# Tuning a nanobody against a DUF2383 protein from Acidobacteriota

The target was a DUF2383 domain-containing protein from an Acidobacteriota bacterium, possibly just one domain of the full protein.

Target sequence: MDPAPTRVRERTRRLLGALYREEFRSAAYRAYYRRAREEHLRKMLGTFLDAQARMIGLLQGHLQDLGVQRAGRGVLLRVIRVVGSWVGTLTSLRGRDAILHRIQSEEGRGADHYGDEIDWEGWSEAEKQTLEGHACDQLYQKRWAGRIEDHLKSD

Starting nanobody (VHH): QVQLQESGGGLVQAGGSLRLSCAASGRTISGYFMGWYRQAPGKERELVATIFPDGRTYYADSVRGRFTIARDNAKNTVYLQMNSLNPEDTAVYYCNALRYDYDRLELLFYWGQGTQVTVSS

Predicted structure:
Amino acid sequence: MDPAPTRVRERTRRLLGALYREEFRSAAYRAYYRRAREEHLRKMLGTFLDAQARMIGLLQGHLQDLGVQRAGRGVLLRVIRVVGSWVGTLTSLRGRDAILHRIQSEEGRGADHYGDEIDWEGWSEAEKQTLEGHACDQLYQKRWAGRIEDHLKSD
Amino acid sequence: QVQLQESGGGLVQAGGSLRLSCAASGRTISGYFMGWYRQAPGKERELVATIFPDGRTYYADSVRGRFTIARDNAKNTVYLQMNSLNPEDTAVYYCNALRYDYDRLELLFYWGQGTQVTVSS
């Protein structure tokens, strides 16, 4: 027998943590986008923001399936978005090299984090597929940011 | 890794003042966004005030001009000075610490246990 209440509570906690992390990153990348001028950088950031929006939607859907309807509307989440915007704005003021370095670190660390999360045995299959897909997306995004950084340095 | 303990709550008459304290332990709060939230019975938790690592502050409209948030990094403590209290300020007040950890690339947040503030008419 599955100890369902304990596993549901733990899945909920882990999904909420992921939602908060992605909302922070989305707010930070939106701040980068507002200051980015170079065409390749803007296209990259637009694509990453779209991927983050899709992941946030999937996480909210999984949380709703677990009975958590307020996850995307909490006051803490609104504060997290402000904090992310503040951090992102500060990074963007240091220039595009700082933005690109930060993005590569964030995408690489995120891929490692979600890669480790997949090993936890308590996920539903749908939840696991969401985490796997995002980890793969983040690895691709890290490499994309690296290519943009290399391209811009060779100017 | 950060533990937060609120104190200073209690019963006060309308028009009175209270000063809440949030003592942090485990780690210094100097890099944290510190905040006070409140929750009245039957209502959702709401933001009261936030202080940024650089000292900027934000207040909910309902408390602007009456409440002041301040941090003392040397004492590892955040304060909420509440003046001109009215019965609508009655709630459990919670301290929150939030920080993005650049070394671990993680969002960290912690809540205190809360302190009751009751304002009688």

The site was mostly helical, comprising a patch around the target's Tyr20 and Phe24, a largely nonpolar stretch from Val75 to Val87, and a polar group of Arg102, Ser105, Glu106 and Arg109. Residues are numbered sequentially along each chain, without an antibody numbering scheme. Every structure and outcome here came from a computer model's assessment of the interface, and none was measured.

## Round 1: Phe52→Val

With Phe52→Val in CDR2, the nanobody was predicted to bind far more weakly than the starting design. Phe52 had rested against the target's Trp86, and the variant could not be placed reliably. Valine is short and branched, so it probably could not replace a broad ring against the indole.

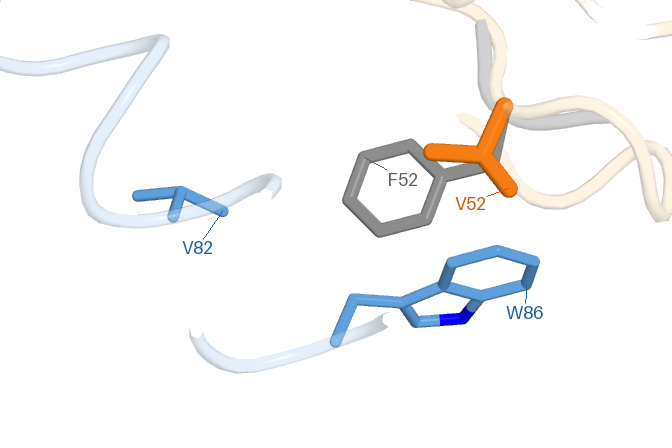
Phe52→Val overlaid on the earlier pose near target Val82 and Trp86, with the old side chain gray, the new one orange and target residues blue. These views use one predicted model apiece and draw its polar contacts as dashes; the text goes by what most predictions agree on, which may be fewer bonds.

## Round 2: Phe33→Tyr/Tyr102→Leu

The pair Phe33→Tyr/Tyr102→Leu ranked far lower. In CDR1, Phe33 had touched the target's Val83 and Trp86, while Tyr102 in CDR3 lay against the target's Val87 and Arg102. No dependable complex emerged, leaving it open whether the added hydroxyl, the lost ring or both were responsible.

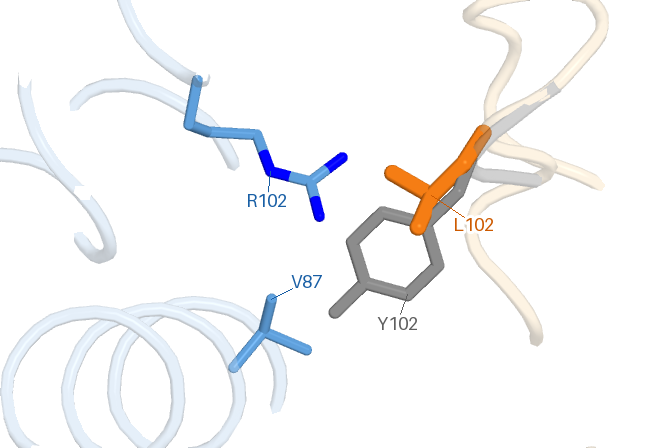
Tyr102→Leu overlaid on the earlier pose, beside target Val87 and Arg102.

## Round 3: Tyr100→Glu/Phe109→Leu

Predicted affinity fell sharply with Tyr100→Glu/Phe109→Leu, both in CDR3. Tyr100 had contacted the target's Phe24 and hydrogen-bonded to its Glu106, and Phe109 had met its Tyr20 and Leu76. The variant's binding mode was uncertain. Repulsion between two glutamates is plausible, but so is the cost of removing either ring.

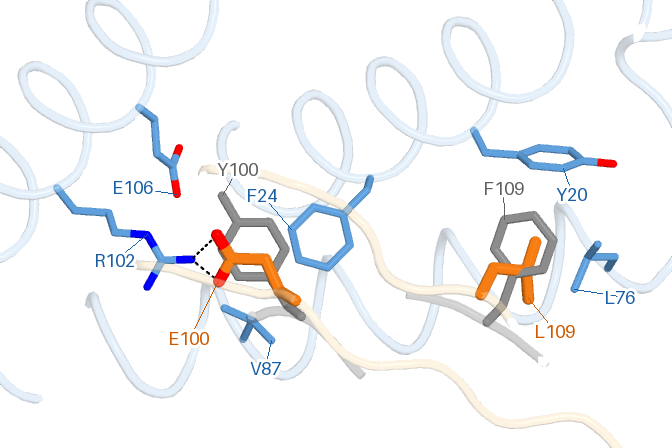
Tyr100→Glu/Phe109→Leu with target Tyr20, Phe24, Leu76, Val87, Arg102 and Glu106.

## Round 4: Tyr102→Phe

Tyr102→Phe was predicted to bind much more tightly and became the best design so far. The new ring kept the same target partners, Val87 and Arg102, while the binder's Asp54 lost contact with target Trp86. Those contacts do not explain the gain. Perhaps the ring suited the valine and the arginine's aliphatic stem, while the hydroxyl had been costly to shield from water.

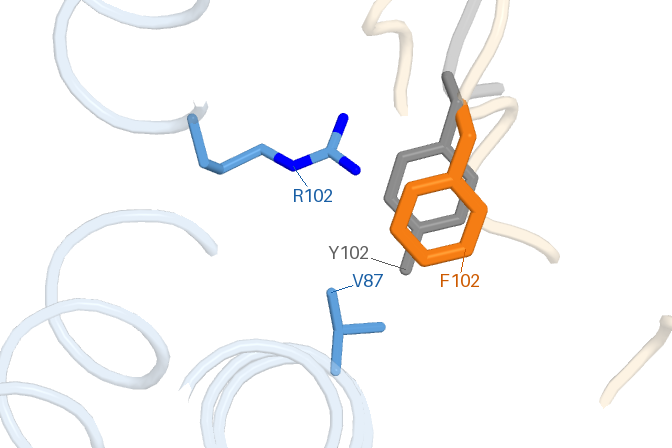
Tyr102→Phe between target Val87 and Arg102.

## Round 5: Arg104→Ser

Arg104→Ser in CDR3 was predicted to be harmless but no real help, and was not kept. Arg104 had hydrogen-bonded through its backbone to the target's Arg109, which serine only grazed. Meanwhile, the binder's Glu106 gained a salt bridge to target Arg21. The changes may have offset each other, or the long side chain may have contributed little.

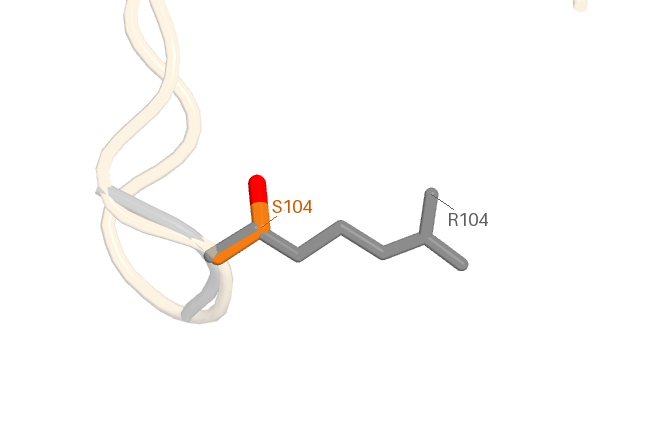
Arg104→Ser, with no target residue close enough to be drawn.

## Round 6: Asn96→Pro

Asn96→Pro, at the base of CDR3, was computed to be strongly unfavorable. Asn96 had only brushed the target's Leu76, too little contact to explain why the variant had no convincing placement. The asparagine may support the loop's shape, which proline, with its restricted backbone and missing amide hydrogen, could disturb.

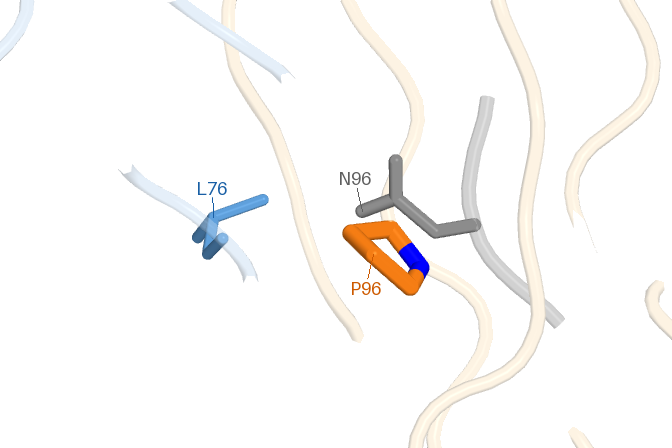
Asn96→Pro near target Leu76.

## Round 7: Phe33→Ile/Phe109→Leu

Combining Phe33→Ile/Phe109→Leu gave a design that ranked far below the best design so far. The rings had covered separate target patches, Val83 and Trp86 for Phe33, and Tyr20 and Leu76 for Phe109. Although both replacements were hydrophobic, the complex could not be modelled with confidence. Size and flatness may have mattered at either position.

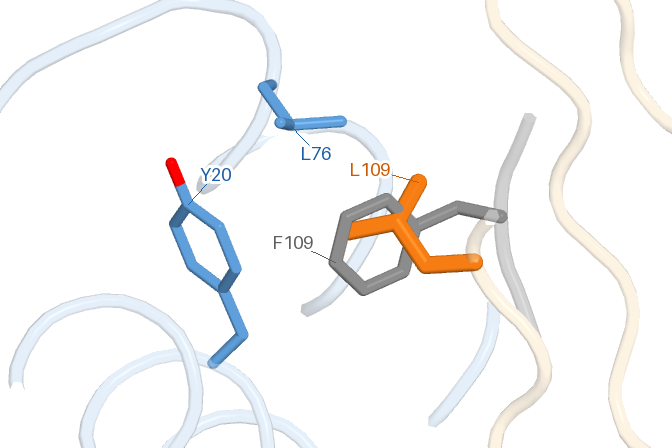
Phe109→Leu beside target Tyr20 and Leu76.

## Round 8: Leu98→Tyr

Leu98→Tyr in CDR3 was predicted to be very harmful. Leucine had sat against the target's Val83, within the nonpolar stretch, and the tyrosine variant found no reliable pose. A longer, rigid side chain with a polar tip probably fitted that space poorly.

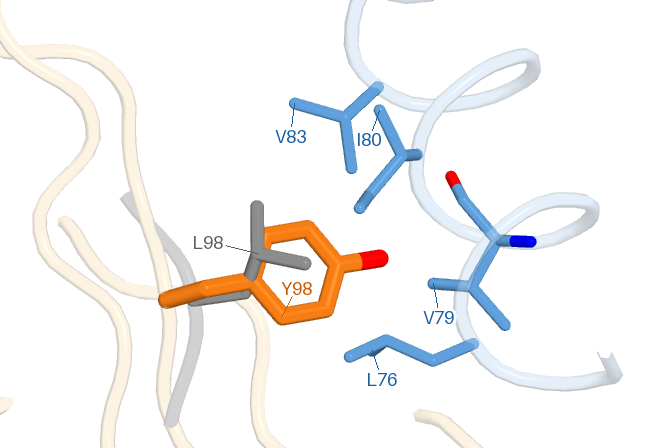
Leu98→Tyr overlaid on the earlier pose, among target Leu76, Val79, Ile80 and Val83.

## Round 9: Arg104→Tyr/Leu107→Arg

The CDR3 edits Arg104→Tyr/Leu107→Arg brought a large fall in predicted affinity. Arg104 had made its backbone bond to target Arg109, and Leu107 had nestled among the target's Tyr20, Phe24 and Ile80. The variant's position was unresolved. Since position 104 had tolerated serine, a charge in that hydrophobic patch is the likelier culprit, though neither edit was tested alone.

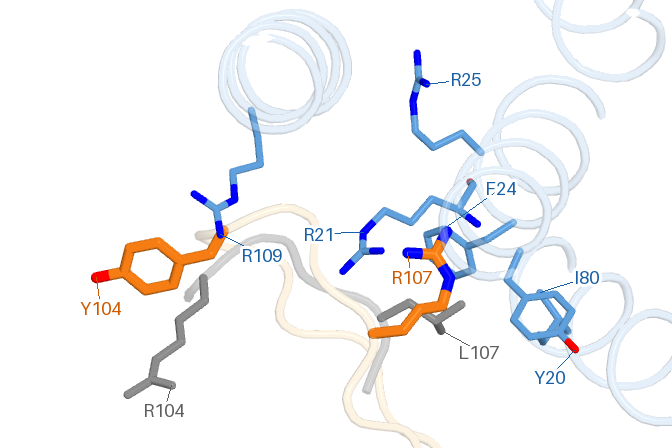
Leu107→Arg/Arg104→Tyr overlaid on the earlier pose, with target Tyr20, Arg21, Phe24, Arg25, Ile80 and Arg109.

## Round 10: Phe109→Trp

Predicted affinity rose with Phe109→Trp, which joined Phe102 in the best design so far. Tryptophan retained the contacts with target Tyr20 and Leu76 and also reached Gly17 and Arg21. Glycine's lack of a side chain probably left room on the helix for the larger ring. Elsewhere, the binder's Leu98 picked up target Val79, and its Phe52 lost contact with Trp86.

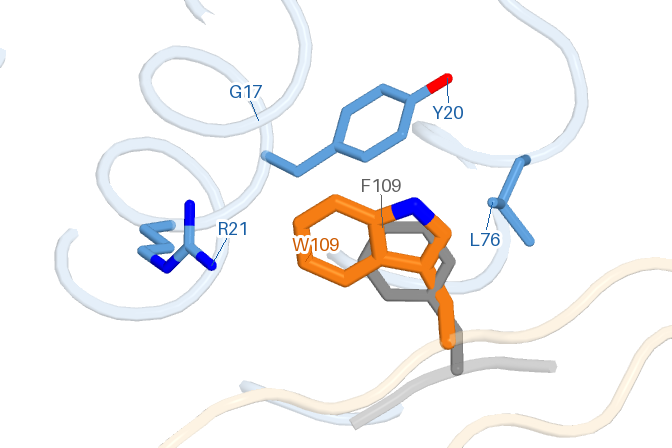
Phe109→Trp against target Gly17, Tyr20, Arg21 and Leu76.

## Round 11: Arg56→Trp

The Arg56→Trp variant, edited in CDR2, ranked much lower. Arg56 had made only glancing contact with the target's Trp86, and the variant yielded no trustworthy complex. So light a contact does not account for the result, although a bulky indole might have crowded the neighboring binder residues.

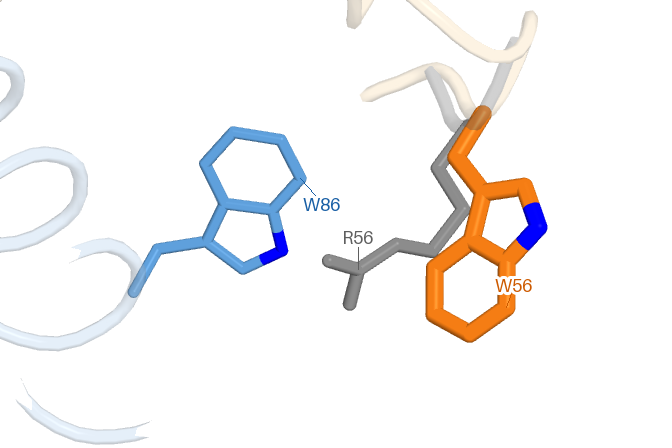
Arg56→Trp overlaid on the earlier pose, near target Trp86.

## Round 12: Leu98→Gly/Glu106→Ser

Together, Leu98→Gly/Glu106→Ser were computed to be highly unfavorable. Leu98 had by then been touching the target's Val79, Ile80 and Val83, and the binder's Glu106, also in CDR3, had formed a salt bridge with target Arg109. No clear binding mode remained. Glycine would leave a cavity and serine would remove the charge pairing, but their effects could not be separated.

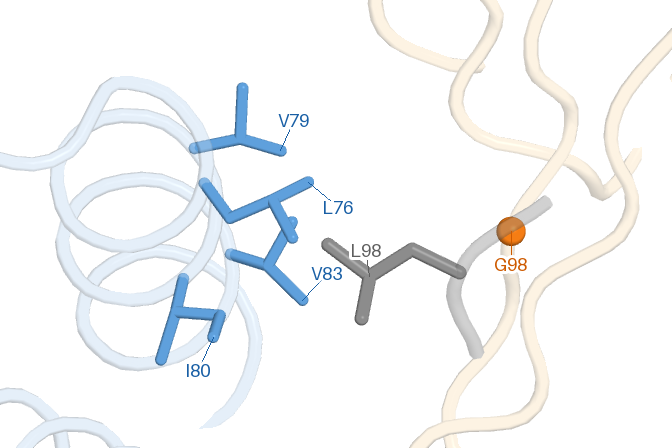
Leu98→Gly facing target Leu76, Val79, Ile80 and Val83.

## Round 13: Phe33→Ser/Leu107→Val

Much weaker binding was predicted for Phe33→Ser/Leu107→Val. Both edits shrank hydrophobic side chains, one facing the target's Val83 and Trp86, the other its Tyr20, Phe24 and Ile80. The model could not settle on a complex, and lost nonpolar coverage at either site could be the reason.

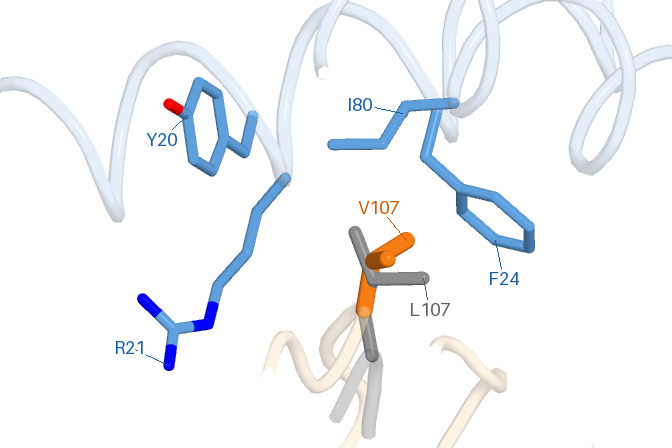
Leu107→Val overlaid on the earlier pose, with target Tyr20, Arg21, Phe24 and Ile80.

## Round 14: Asn96→Asp

Asn96→Asp was predicted to be severely harmful. Again, the asparagine's faint contact with target Leu76 could not explain the absence of a credible pose. Aspartate has nearly the same shape, but is charged and lacks the side-chain hydrogen-bond donor. Taken with the proline result, this suggested a structural role for the neutral amide.

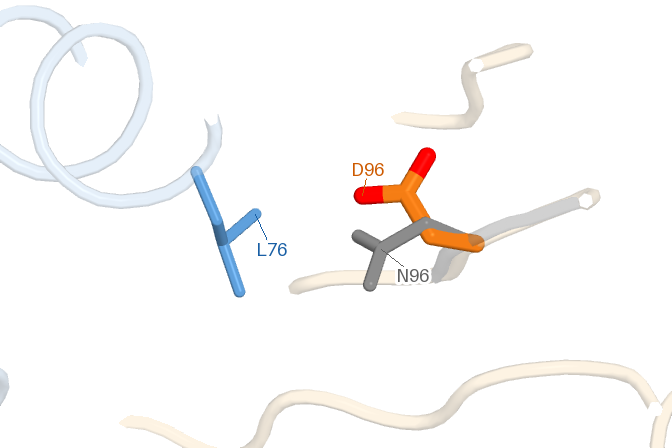
Asn96→Asp overlaid on the earlier pose, near target Leu76.

## Round 15: Tyr100→His/Leu105→Ile

With Tyr100→His/Leu105→Ile in CDR3, predicted affinity dropped steeply. Histidine kept the contact with target Phe24 but lost tyrosine's contact with Val87 and its hydrogen bond to target Glu106. Isoleucine touched the target's Glu106 and Arg109, where leucine had touched Ser105 and Arg109.

The binder's Glu106 also lost its salt bridge, and its Leu98 left target Val79. New contacts from binder Tyr37 to Val79, and from Phe52 and Asp54 to Trp86, evidently did not compensate. Histidine's shorter reach is a plausible cause, though it was not isolated.

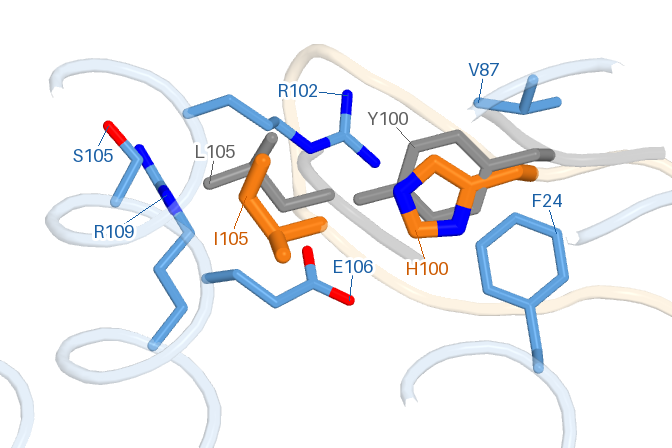
Leu105→Ile/Tyr100→His with target Phe24, Val87, Arg102, Ser105, Glu106 and Arg109.

## Round 16: Tyr58→Leu/Leu105→Thr

Tyr58→Leu/Leu105→Thr ranked higher, and both edits were carried into the best design so far. In CDR2, Tyr58 had lacked a steady partner, whereas leucine met the target's Val82. Thr105 kept leucine's contacts with target Ser105 and Arg109, added Glu106 and hydrogen-bonded to Arg102. The binder's Tyr100 and the backbone of its Phe102 also gained hydrogen bonds to that arginine.

A small hydroxyl side chain plausibly suited this polar patch, as leucine suited the valine, but either edit could have supplied the gain.

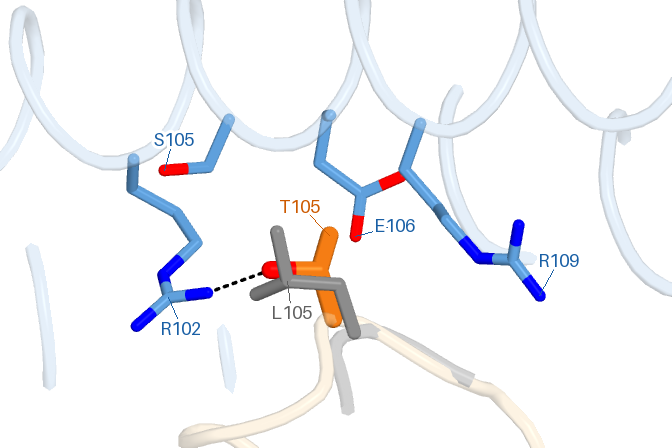
Leu105→Thr among target Arg102, Ser105, Glu106 and Arg109.

## Round 17: Phe102→Asp/Leu107→Met

The Phe102→Asp/Leu107→Met design was predicted to bind more weakly. Aspartate formed a salt bridge with target Arg102 but gave up the ring's contacts with Val87 and Arg102, along with the backbone hydrogen bond. Methionine kept target Phe24 and Ile80 and added Tyr20.

Elsewhere, binder Asp103 paired with target Arg109 and the Thr105 backbone bonded to Arg21, while Leu98 lost Val79, Tyr100 lost Val87 and Tyr37 moved from Leu76 to Val79. The new polar links may have been worth less than the lost nonpolar contact, although methionine could share the blame.

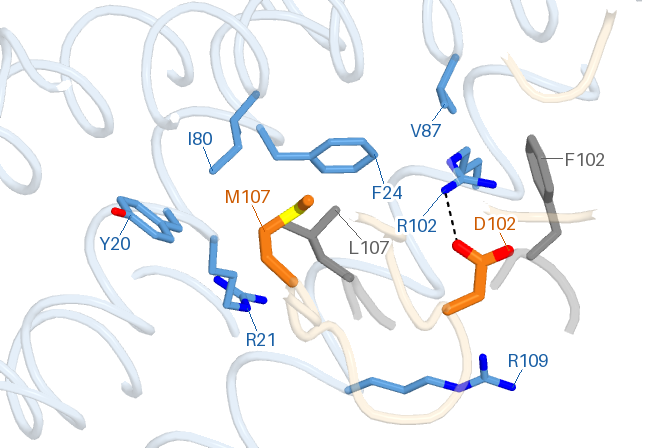
Leu107→Met/Phe102→Asp with target Tyr20, Arg21, Phe24, Ile80, Val87, Arg102 and Arg109.

## Round 18: Phe102→Trp

Phe102→Trp left predicted affinity about level and was not adopted. Tryptophan preserved the contacts with target Val87 and Arg102, including the backbone hydrogen bond, and extended to Leu90. There appeared to be room for a larger ring, but no clear benefit.

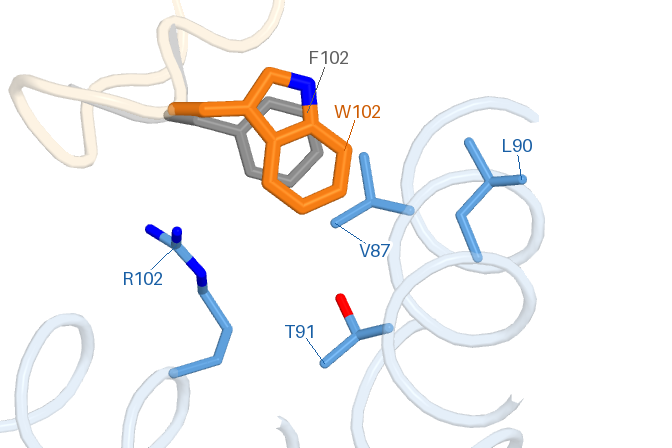
Phe102→Trp with target Val87, Leu90, Thr91 and Arg102.

## What the predictions favor

The overall best design came from round 16 and carried Tyr58→Leu/Tyr102→Phe/Leu105→Thr/Phe109→Trp. It ranked far above the start, with a confidently modelled interface.

Final sequence: QVQLQESGGGLVQAGGSLRLSCAASGRTISGYFMGWYRQAPGKERELVATIFPDGRTLYADSVRGRFTIARDNAKNTVYLQMNSLNPEDTAVYYCNALRYDFDRTELLWYWGQGTQVTVSS

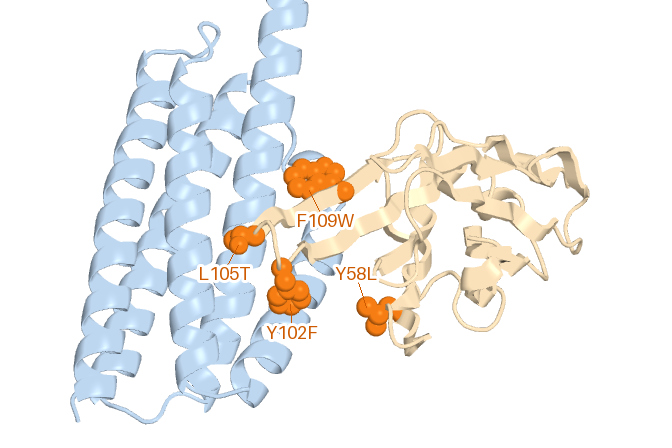
The final complex, with the target pale blue, the binder pale orange and side chains that differ from the start as orange spheres.

The predictions favored broad hydrophobic coverage, with CDR3 supplying much of it. The clearest preferences were for phenylalanine or tryptophan at binder position 102, against target Val87 and Arg102, and tryptophan at 109, over target Gly17 and Tyr20. Phe52 beside target Trp86 and Leu98 against Val79, Ile80 and Val83 also looked worth keeping. So did Phe33 and Leu107, though they were only changed in pairs. Leu58 and framework residues, including Tyr37, Leu47 and Trp111, covered more of the nonpolar stretch.

At the target's polar patch, the favored arrangement had Tyr100 hydrogen-bonding to Arg102 and Glu106, Thr105 bonding to Arg102, and the binder's Glu106 pairing with Arg109. Here too, the evidence came from paired edits.

The predictions argued against shrinking the aromatic contacts, putting charges against nonpolar patches, or placing a tyrosine at binder position 98 or 102. They also favored leaving the binder's Asn96 and Arg56 alone, even though both made little direct contact with the target.